# Changing a nanobody against a bacterial antidote protein

The starting design is a nanobody that lays its three binding loops, CDR1 to CDR3, across a mostly helical face of a putative bacterial addiction module antidote protein. All structures and outcomes here are computed from modelled interfaces, not measured.

Target sequence: MPTISHDESMAQVFREDPAYALDLLNSILEDGEPAELLIALRQMTKAFGGVQAVAESSGLNATQLYRTLSADGNPALSTLTAILKTMGLRLAVTPVKAA

Starting nanobody: QVQLVESGGGLVQAGGSLRLSCAVSGRTFRHYLTGWFRQAPGKEREFVATISWRGTYTLYADSVKGRFTISRDTAKNMVFLQMNSLKIEDTALYYCAVKRPVTDEPLTSVEGYDYWGQGTQVTVSS

This is the structural model for those sequences.
Amino acid sequence: MPTISHDESMAQVFREDPAYALDLLNSILEDGEPAELLIALRQMTKAFGGVQAVAESSGLNATQLYRTLSADGNPALSTLTAILKTMGLRLAVTPVKAA
Amino acid sequence: QVQLVESGGGLVQAGGSLRLSCAVSGRTFRHYLTGWFRQAPGKEREFVATISWRGTYTLYADSVKGRFTISRDTAKNMVFLQMNSLKIEDTALYYCAVKRPVTDEPLTSVEGYDYWGQGTQVTVSS
Repeated sequence: MPTISHDESMAQVFREDPAYALDLLNSILEDGEPAELLIALRQMTKAFGGVQAVAESSGLNATQLYRTLSADGNPALSTLTAILKTMGLRLAVTPVKAA
Repeated sequence: QVQLVESGGGLVQAGGSLRLSCAVSGRTFRHYLTGWFRQAPGKEREFVATISWRGTYTLYADSVKGRFTISRDTAKNMVFLQMNSLKIEDTALYYCAVKRPVTDEPLTSVEGYDYWGQGTQVTVSS
């Protein structure tokens, strides 16, 4: 069944469980790799914040947006905040917990 | 390390039912998904079903849709596969496996799953 892309598969999961998306995102921010974060944001953008709306907020087209959210991408901070805002989220800082 | 142990396989007549269990123990990566795969003799391992971390999303192969139900008990860290209306072609070694949620691999791909159990045999007779 190669007709469902891996991003669309996870987008469906996130649509069905937005709390899971939030928990996963925070888990990645705590101890994940940058590539993990970018892939998660791409899947969540597909799930929640229409690519067009985020692209407009970021000054990018859809293709450029997806390219910057690849494992080797380097999105601007404004792109990150735009994605989070369409999900009803904002960046916050908390003290690092002991491992 | 992660350990997955399947149970509940056996011999059953066509049209019958079985319930498979997968117990997941040990530490694994965050918020994993759990899938069931099966392998008949001489064939490649194929996707059967997957369930998300909280059980809110499920996906089935077309060949089992409507007959099999995947579920989980998060308190017990167990995943189940209820198999109804079994057919001879359902005969296979059934594996459970866990997948990282953040990869480029689809839910239906063997390559996307990081840890596997040893399998439990299901044999359907006519």

Numbering runs sequentially along each chain, without an antibody scheme. CDR1 lies against target Y20 through E36, CDR2 against target Q12 through Y20, and CDR3 reaches from target H6 to R42. Every change is to the binder, and each variant is compared with the baseline, the best design so far.

1. Q: Binder L33 grazes target M10, V13 and Y20, W53 packs against target Y20, and T56 hydrogen-bonds to target D17. How does L33→S + W53→F + T56→A rate for binding? A: Harmful, the prediction says. No reliable pose emerges. Losing hydrophobic bulk and a hydrogen-bonding hydroxyl together may be responsible.

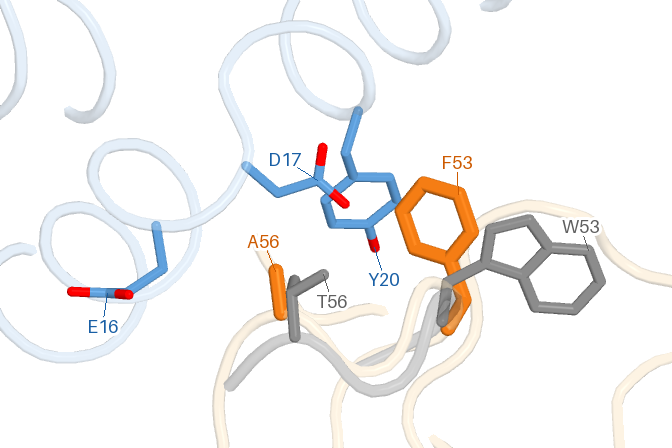
T56→A and W53→F are overlaid on the earlier pose near target E16, D17 and Y20, with old side chains gray, new ones orange and target residues blue. The close-ups each come from a single predicted structure, whose polar contacts are dashed; the text goes by what most predictions agree on, which may be fewer bonds.

2. Q: S52 brushes target V13, while V102 nestles among target L24, E36, I39 and A40. Does S52→G + V102→Y improve on the baseline? A: No, predicted binding declines. The binder's placement becomes uncertain, perhaps because tyrosine is too large for valine's niche.

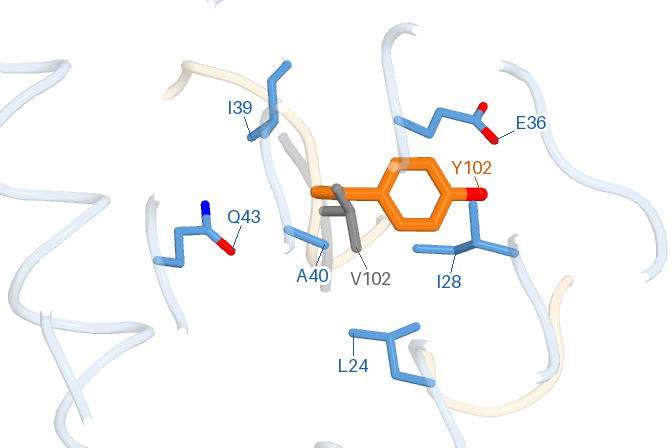
V102→Y is shown with target L24, E36, I39 and A40.

3. Q: R30 contacts target L24, S27 and I28 and salt-bridges to D31 and E36. T56 bonds to target D17, and T103 skims target H6, I39 and Q43. Is R30→K + T56→S + T103→S likely to hurt? A: No, the modelled interaction stays about the same. K30 pairs with target E30 and D31, S56 keeps the hydrogen bond, and S103 replaces D104 as backbone partner of target H6. Conserving charge and hydroxyls probably limits the effect.

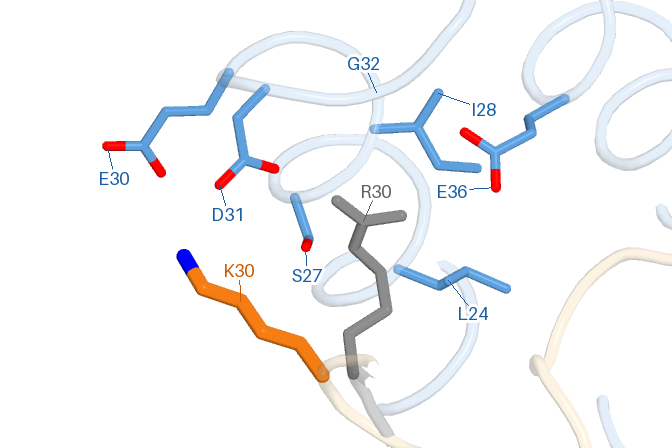
R30→K is shown with target S27, E30, D31 and E36.

4. Q: R30 bridges target D31 and E36, while T103 and E105 lightly touch target H6. After R30→K + T103→S + E105→R, how well does the design bind? A: About as well as before, by prediction. K30 only grazes target S27 and D31, S103 gains a backbone hydrogen bond to target Q43, and R105 stays peripheral. R30's salt bridges therefore look dispensable.

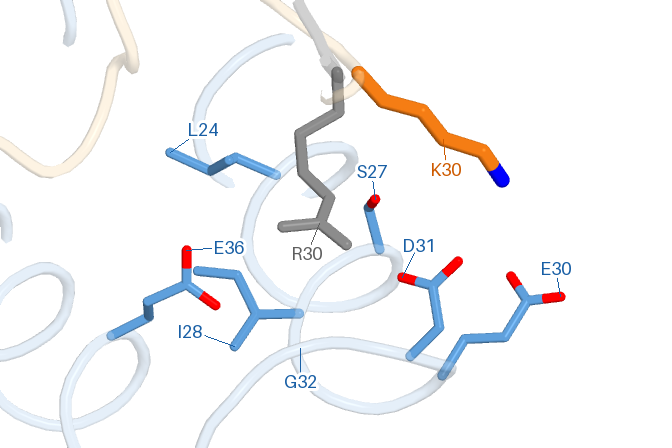
R30→K is shown near target S27, D31 and E36.

5. Q: R30 and V102 both contact target L24 and E36, and T108 brushes target M1. Does R30→H + V102→M + T108→L improve affinity? A: No, predicted affinity drops. No pose is dependable. Methionine may crowd valine's site, though either companion change could contribute.

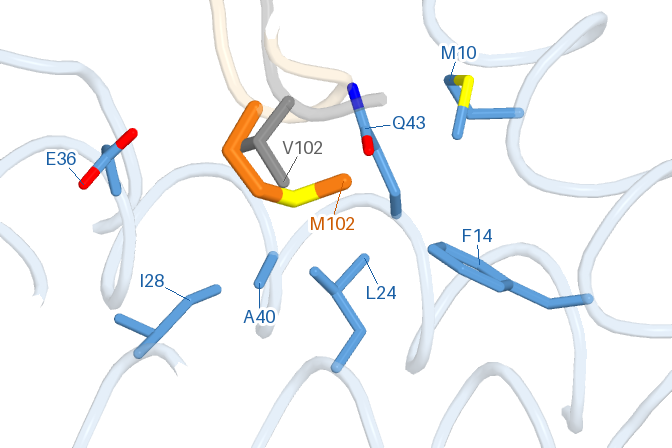
V102→M is shown with target L24, I28, E36 and A40.

6. Q: L33 skims target M10, V102 meets target L24 and I39, and D104 contacts target H6 and salt-bridges to R42. How does L33→V + V102→K + D104→W rate? A: Harmful, most likely, with no trustworthy pose computed. Putting charge in a largely hydrophobic niche and removing a salt bridge are both plausible costs.

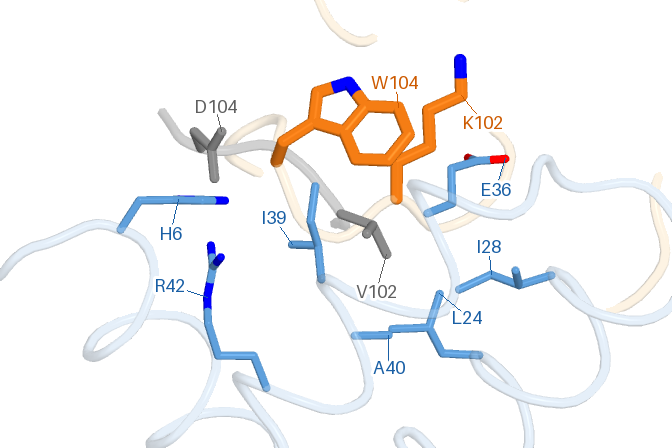
D104→W and V102→K are shown with target H6, L24, I39 and R42.

7. Q: R54 salt-bridges to target D17 and D23, V102 lies against target I39 and A40, and T108 grazes target M1. Does R54→K + V102→I + T108→M beat the baseline? A: No, binding is predicted to decline. The model cannot place the binder reliably, so even conservative changes may disturb the fit at 54 or 102.

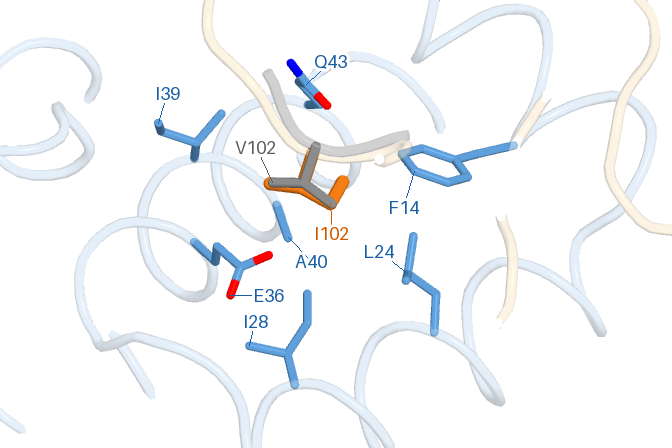
V102→I is shown with target L24, E36, I39 and A40.

8. Q: S52 brushes target V13, Y57 covers target Q12, V13 and E16, and L107 rests on target S9. Is S52→K + Y57→G + L107→I likely to hurt? A: Yes, it is expected to. No convincing pose forms, possibly because glycine removes the ring lying along the target helix.

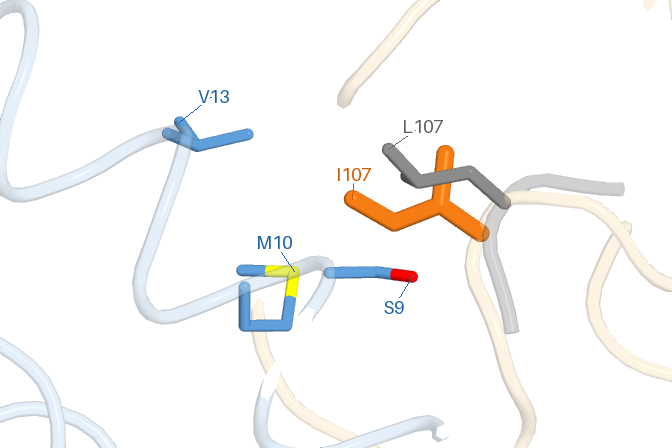
L107→I is shown with target S9, M10 and V13.

9. Q: R30 pairs with target D31, Y57 hydrogen-bonds to target Q12, and V102 contacts target L24. After R30→N + Y57→D + V102→I, how well does the design bind? A: Less well, by prediction. The pose is unresolved. Aspartate loses the ring's surface and could repel target E16.

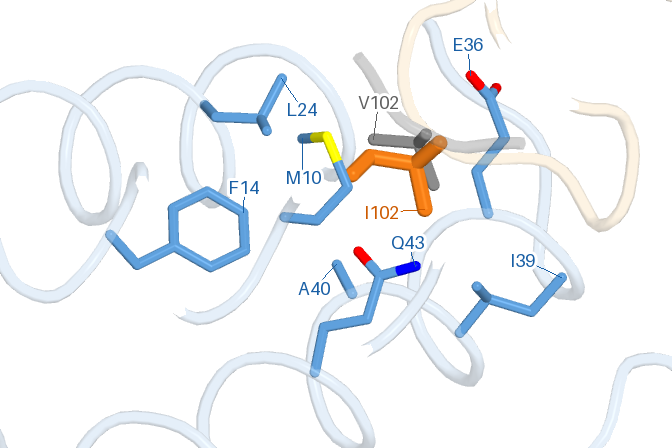
V102→I is shown amid target L24, I39 and A40.

10. Q: R30 hydrogen-bonds to target S27, while S52 lightly and Y57 more fully touch target V13. Does R30→T + S52→I + Y57→G improve affinity? A: No, computed affinity drops. Placement is again unreliable. The missing ring at 57 is a recurring suspect, though never tested alone.

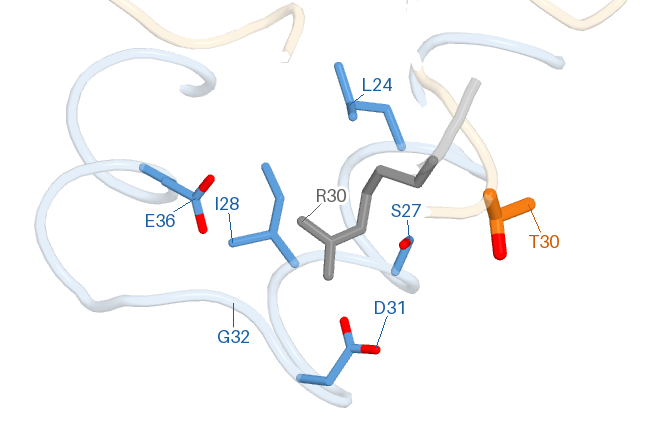
R30→T is shown with target L24, S27, D31 and E36.

11. Q: H31 lies against target Y20, D23 and L24, L33 grazes target M10, V13 and Y20, and W53 leans on target Y20. How does H31→F + L33→F + W53→Y rate? A: Beneficial, the prediction says, and this becomes the baseline. F31 keeps the backbone hydrogen bond to target Y20 and also reaches S27. F33 packs properly against target M10 and V13, while Y53 only brushes target Y20. Fuller hydrophobic coverage by the phenylalanines plausibly explains the gain.

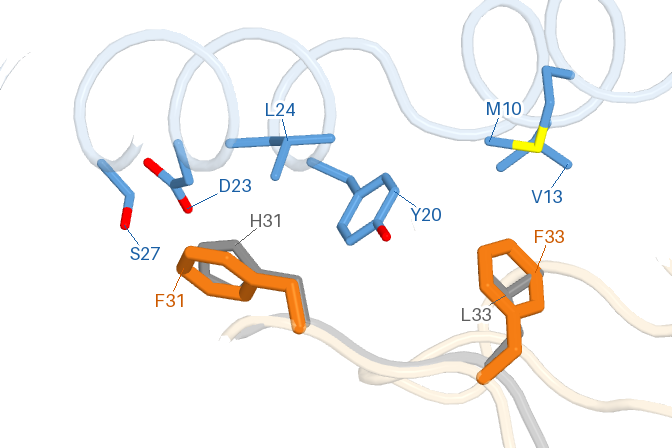
H31→F and L33→F are shown with target M10, V13, Y20 and L24.

12. Q: Y32 has no steady target contact, R54 bridges target D17 and D23, and Y57 covers target Q12 and V13. Does Y32→W + R54→S + Y57→W improve on the baseline? A: No, predicted binding is on a par, so the baseline stays. W32 makes no lasting contact, S54 loses both salt bridges, and W57 rests on target S9 and V13. Gains and losses may cancel.

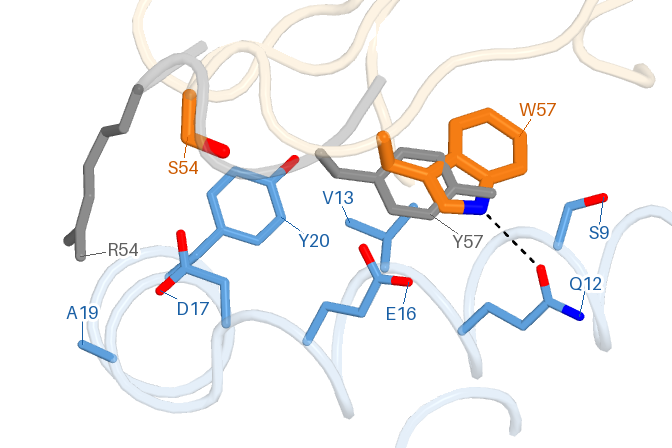
Y57→W and R54→S are shown with target S9, V13, D17 and Y20.

13. Q: F29, T34 and R100 have no steady target contacts. Is F29→I + T34→M + R100→K likely to hurt? A: No, it is predicted to help, and all three changes carry forward. Only K100 touches the target, faintly, at E36. Elsewhere, Y53 settles against target Y20 and L107 against target H6, while R30 and T56 lose polar bonds. The contacts offer no clear explanation, though the loops may have shifted.

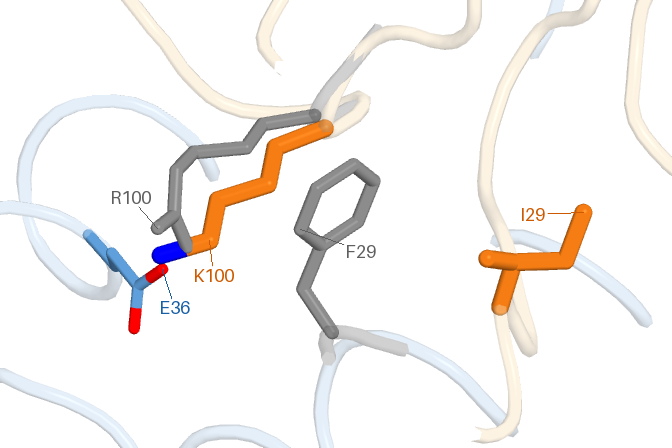
R100→K and F29→I are shown with target E36.

14. Q: R54 bridges target D17 and D23 and leans on Y20, while P106 skims target H6. After R54→S + P106→G, how well does the design bind? A: Less well, according to the model. S54 keeps only a hydrogen bond to target D17, and G106 remains marginal. K100 gains a salt bridge to target E36, apparently too little to offset losing arginine's contacts or proline's rigidity.

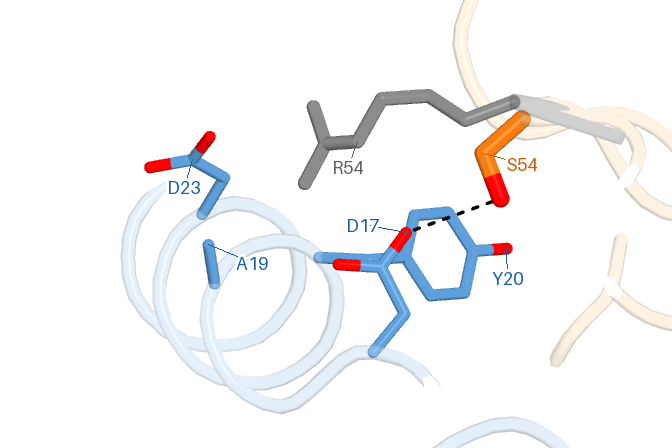
R54→S is shown with target D17, Y20 and D23.

15. Q: P101 rests on target L24, and D104 salt-bridges to target R42. Does P101→N + D104→S improve affinity? A: No, predicted affinity drops sharply. N101 moves to target E36, and S104 offers target R42 only a hydrogen bond. R30 regains contacts, but F31 loses its packing with target Y20, D23 and L24, suggesting disruption beyond CDR3.

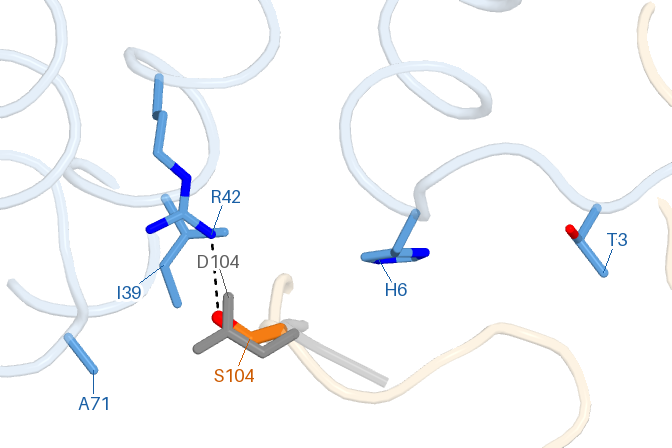
D104→S is shown with target H6, I39 and R42.

16. Q: S52 grazes target V13, Y57 covers target Q12 and V13, and P101 meets target L24. How does S52→D + Y57→S + P101→A rate? A: Very harmful, by prediction. No credible pose remains. Two packing side chains shrink and a charge arrives beside a hydrophobic residue, any of which could matter.

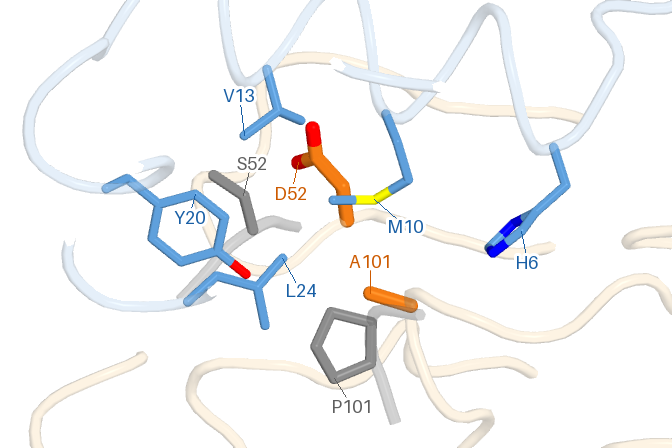
P101→A and S52→D are shown with target V13, Y20 and L24.

17. Q: Y32 makes no steady contact, and Y57 lies on target Q12 and V13. Does Y32→W + Y57→W beat the baseline? A: Yes, predicted binding improves, and both changes are kept. W57 spans target S9, Q12 and V13 and hydrogen-bonds to Q12. Its broader ring is the likelier cause, since W32 still lacks steady contact. Variant 12 may have masked this gain by removing R54, though its baseline also differed.

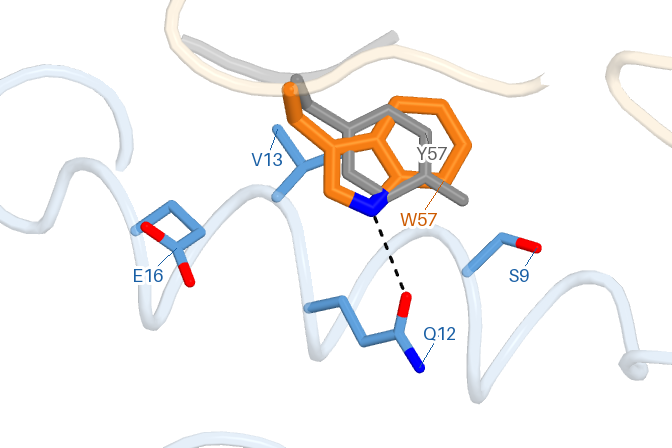
Y57→W is shown with target S9, Q12, V13 and E16.

18. Q: R54 contacts target D17 and Y20, L59 rests on target P2, and L107 on target H6. Is R54→K + L59→N + L107→N likely to hurt? A: Yes, badly, the model predicts. K54 merely grazes target D17, N59 loses contact, and N107 only skims target H6 and M10. T108 also leaves target P2. Asparagine probably cannot replace leucine's packing, and lysine does not reproduce arginine's salt bridge.

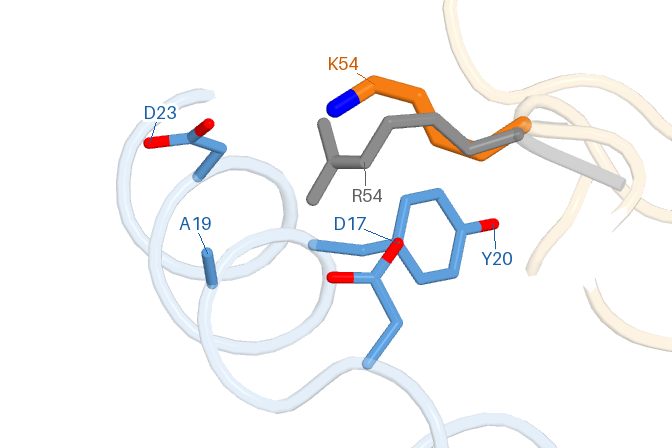
R54→K is shown with target D17, A19, Y20 and D23.

19. Q: F31 covers target Y20, D23, L24 and S27, and F33 covers target M10 and V13. After F31→N + F33→Y, how well does the design bind? A: Far less well, by prediction. No reliable pose is found. Both changes add polarity where phenylalanine meets largely hydrophobic surface, a likely cost.

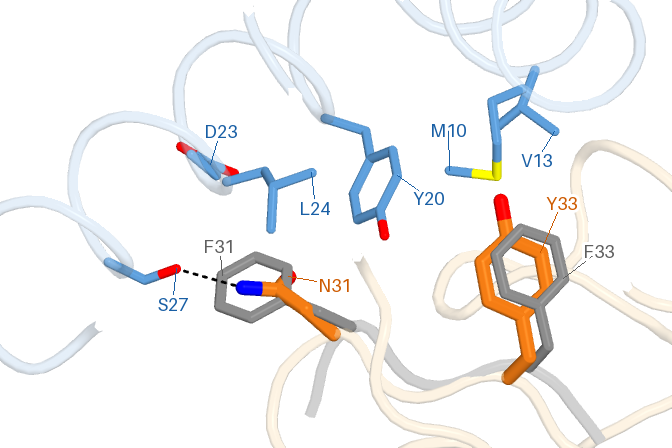
F31→N and F33→Y are shown with target M10, V13, Y20 and L24.

The best design is variant 17, carrying F29→I + H31→F + Y32→W + L33→F + T34→M + W53→Y + Y57→W + R100→K. Its predicted binding is far better than the start's, with moderate confidence in the interface.

Final nanobody: QVQLVESGGGLVQAGGSLRLSCAVSGRTIRFWFMGWFRQAPGKEREFVATISYRGTWTLYADSVKGRFTISRDTAKNMVFLQMNSLKIEDTALYYCAVKKPVTDEPLTSVEGYDYWGQGTQVTVSS

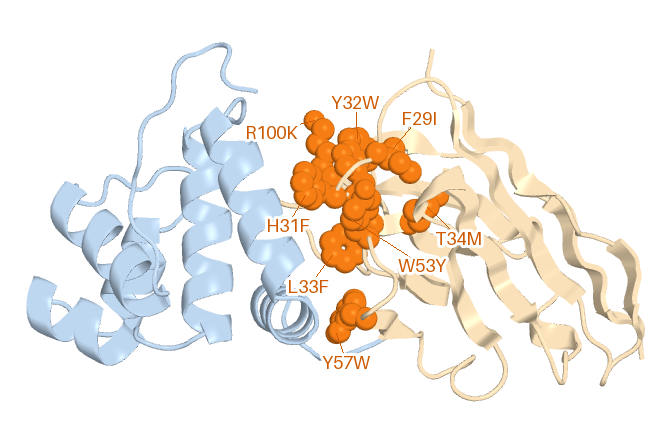
The final complex shows the target in pale blue and the binder in pale orange, with side chains that differ from the start as orange spheres.

For this target, the predictions favor aromatic coverage of the helices: binder F31 over target Y20 and L24, F33 over target M10 and V13, and W57 along target S9, Q12 and V13. They also favor keeping binder P101 and the compact V102 against target L24, and binder L59 and L107 against target P2 and H6. The charge pairs worth preserving are binder R54 with target D17 and binder D104 with target R42, while binder position 30 accepts lysine.

The predictions discourage small residues at binder 57, larger ones at 102, polar ones at 31 and 33, and replacing S52 or P101. Because changes always came in groups, each preference is an inference.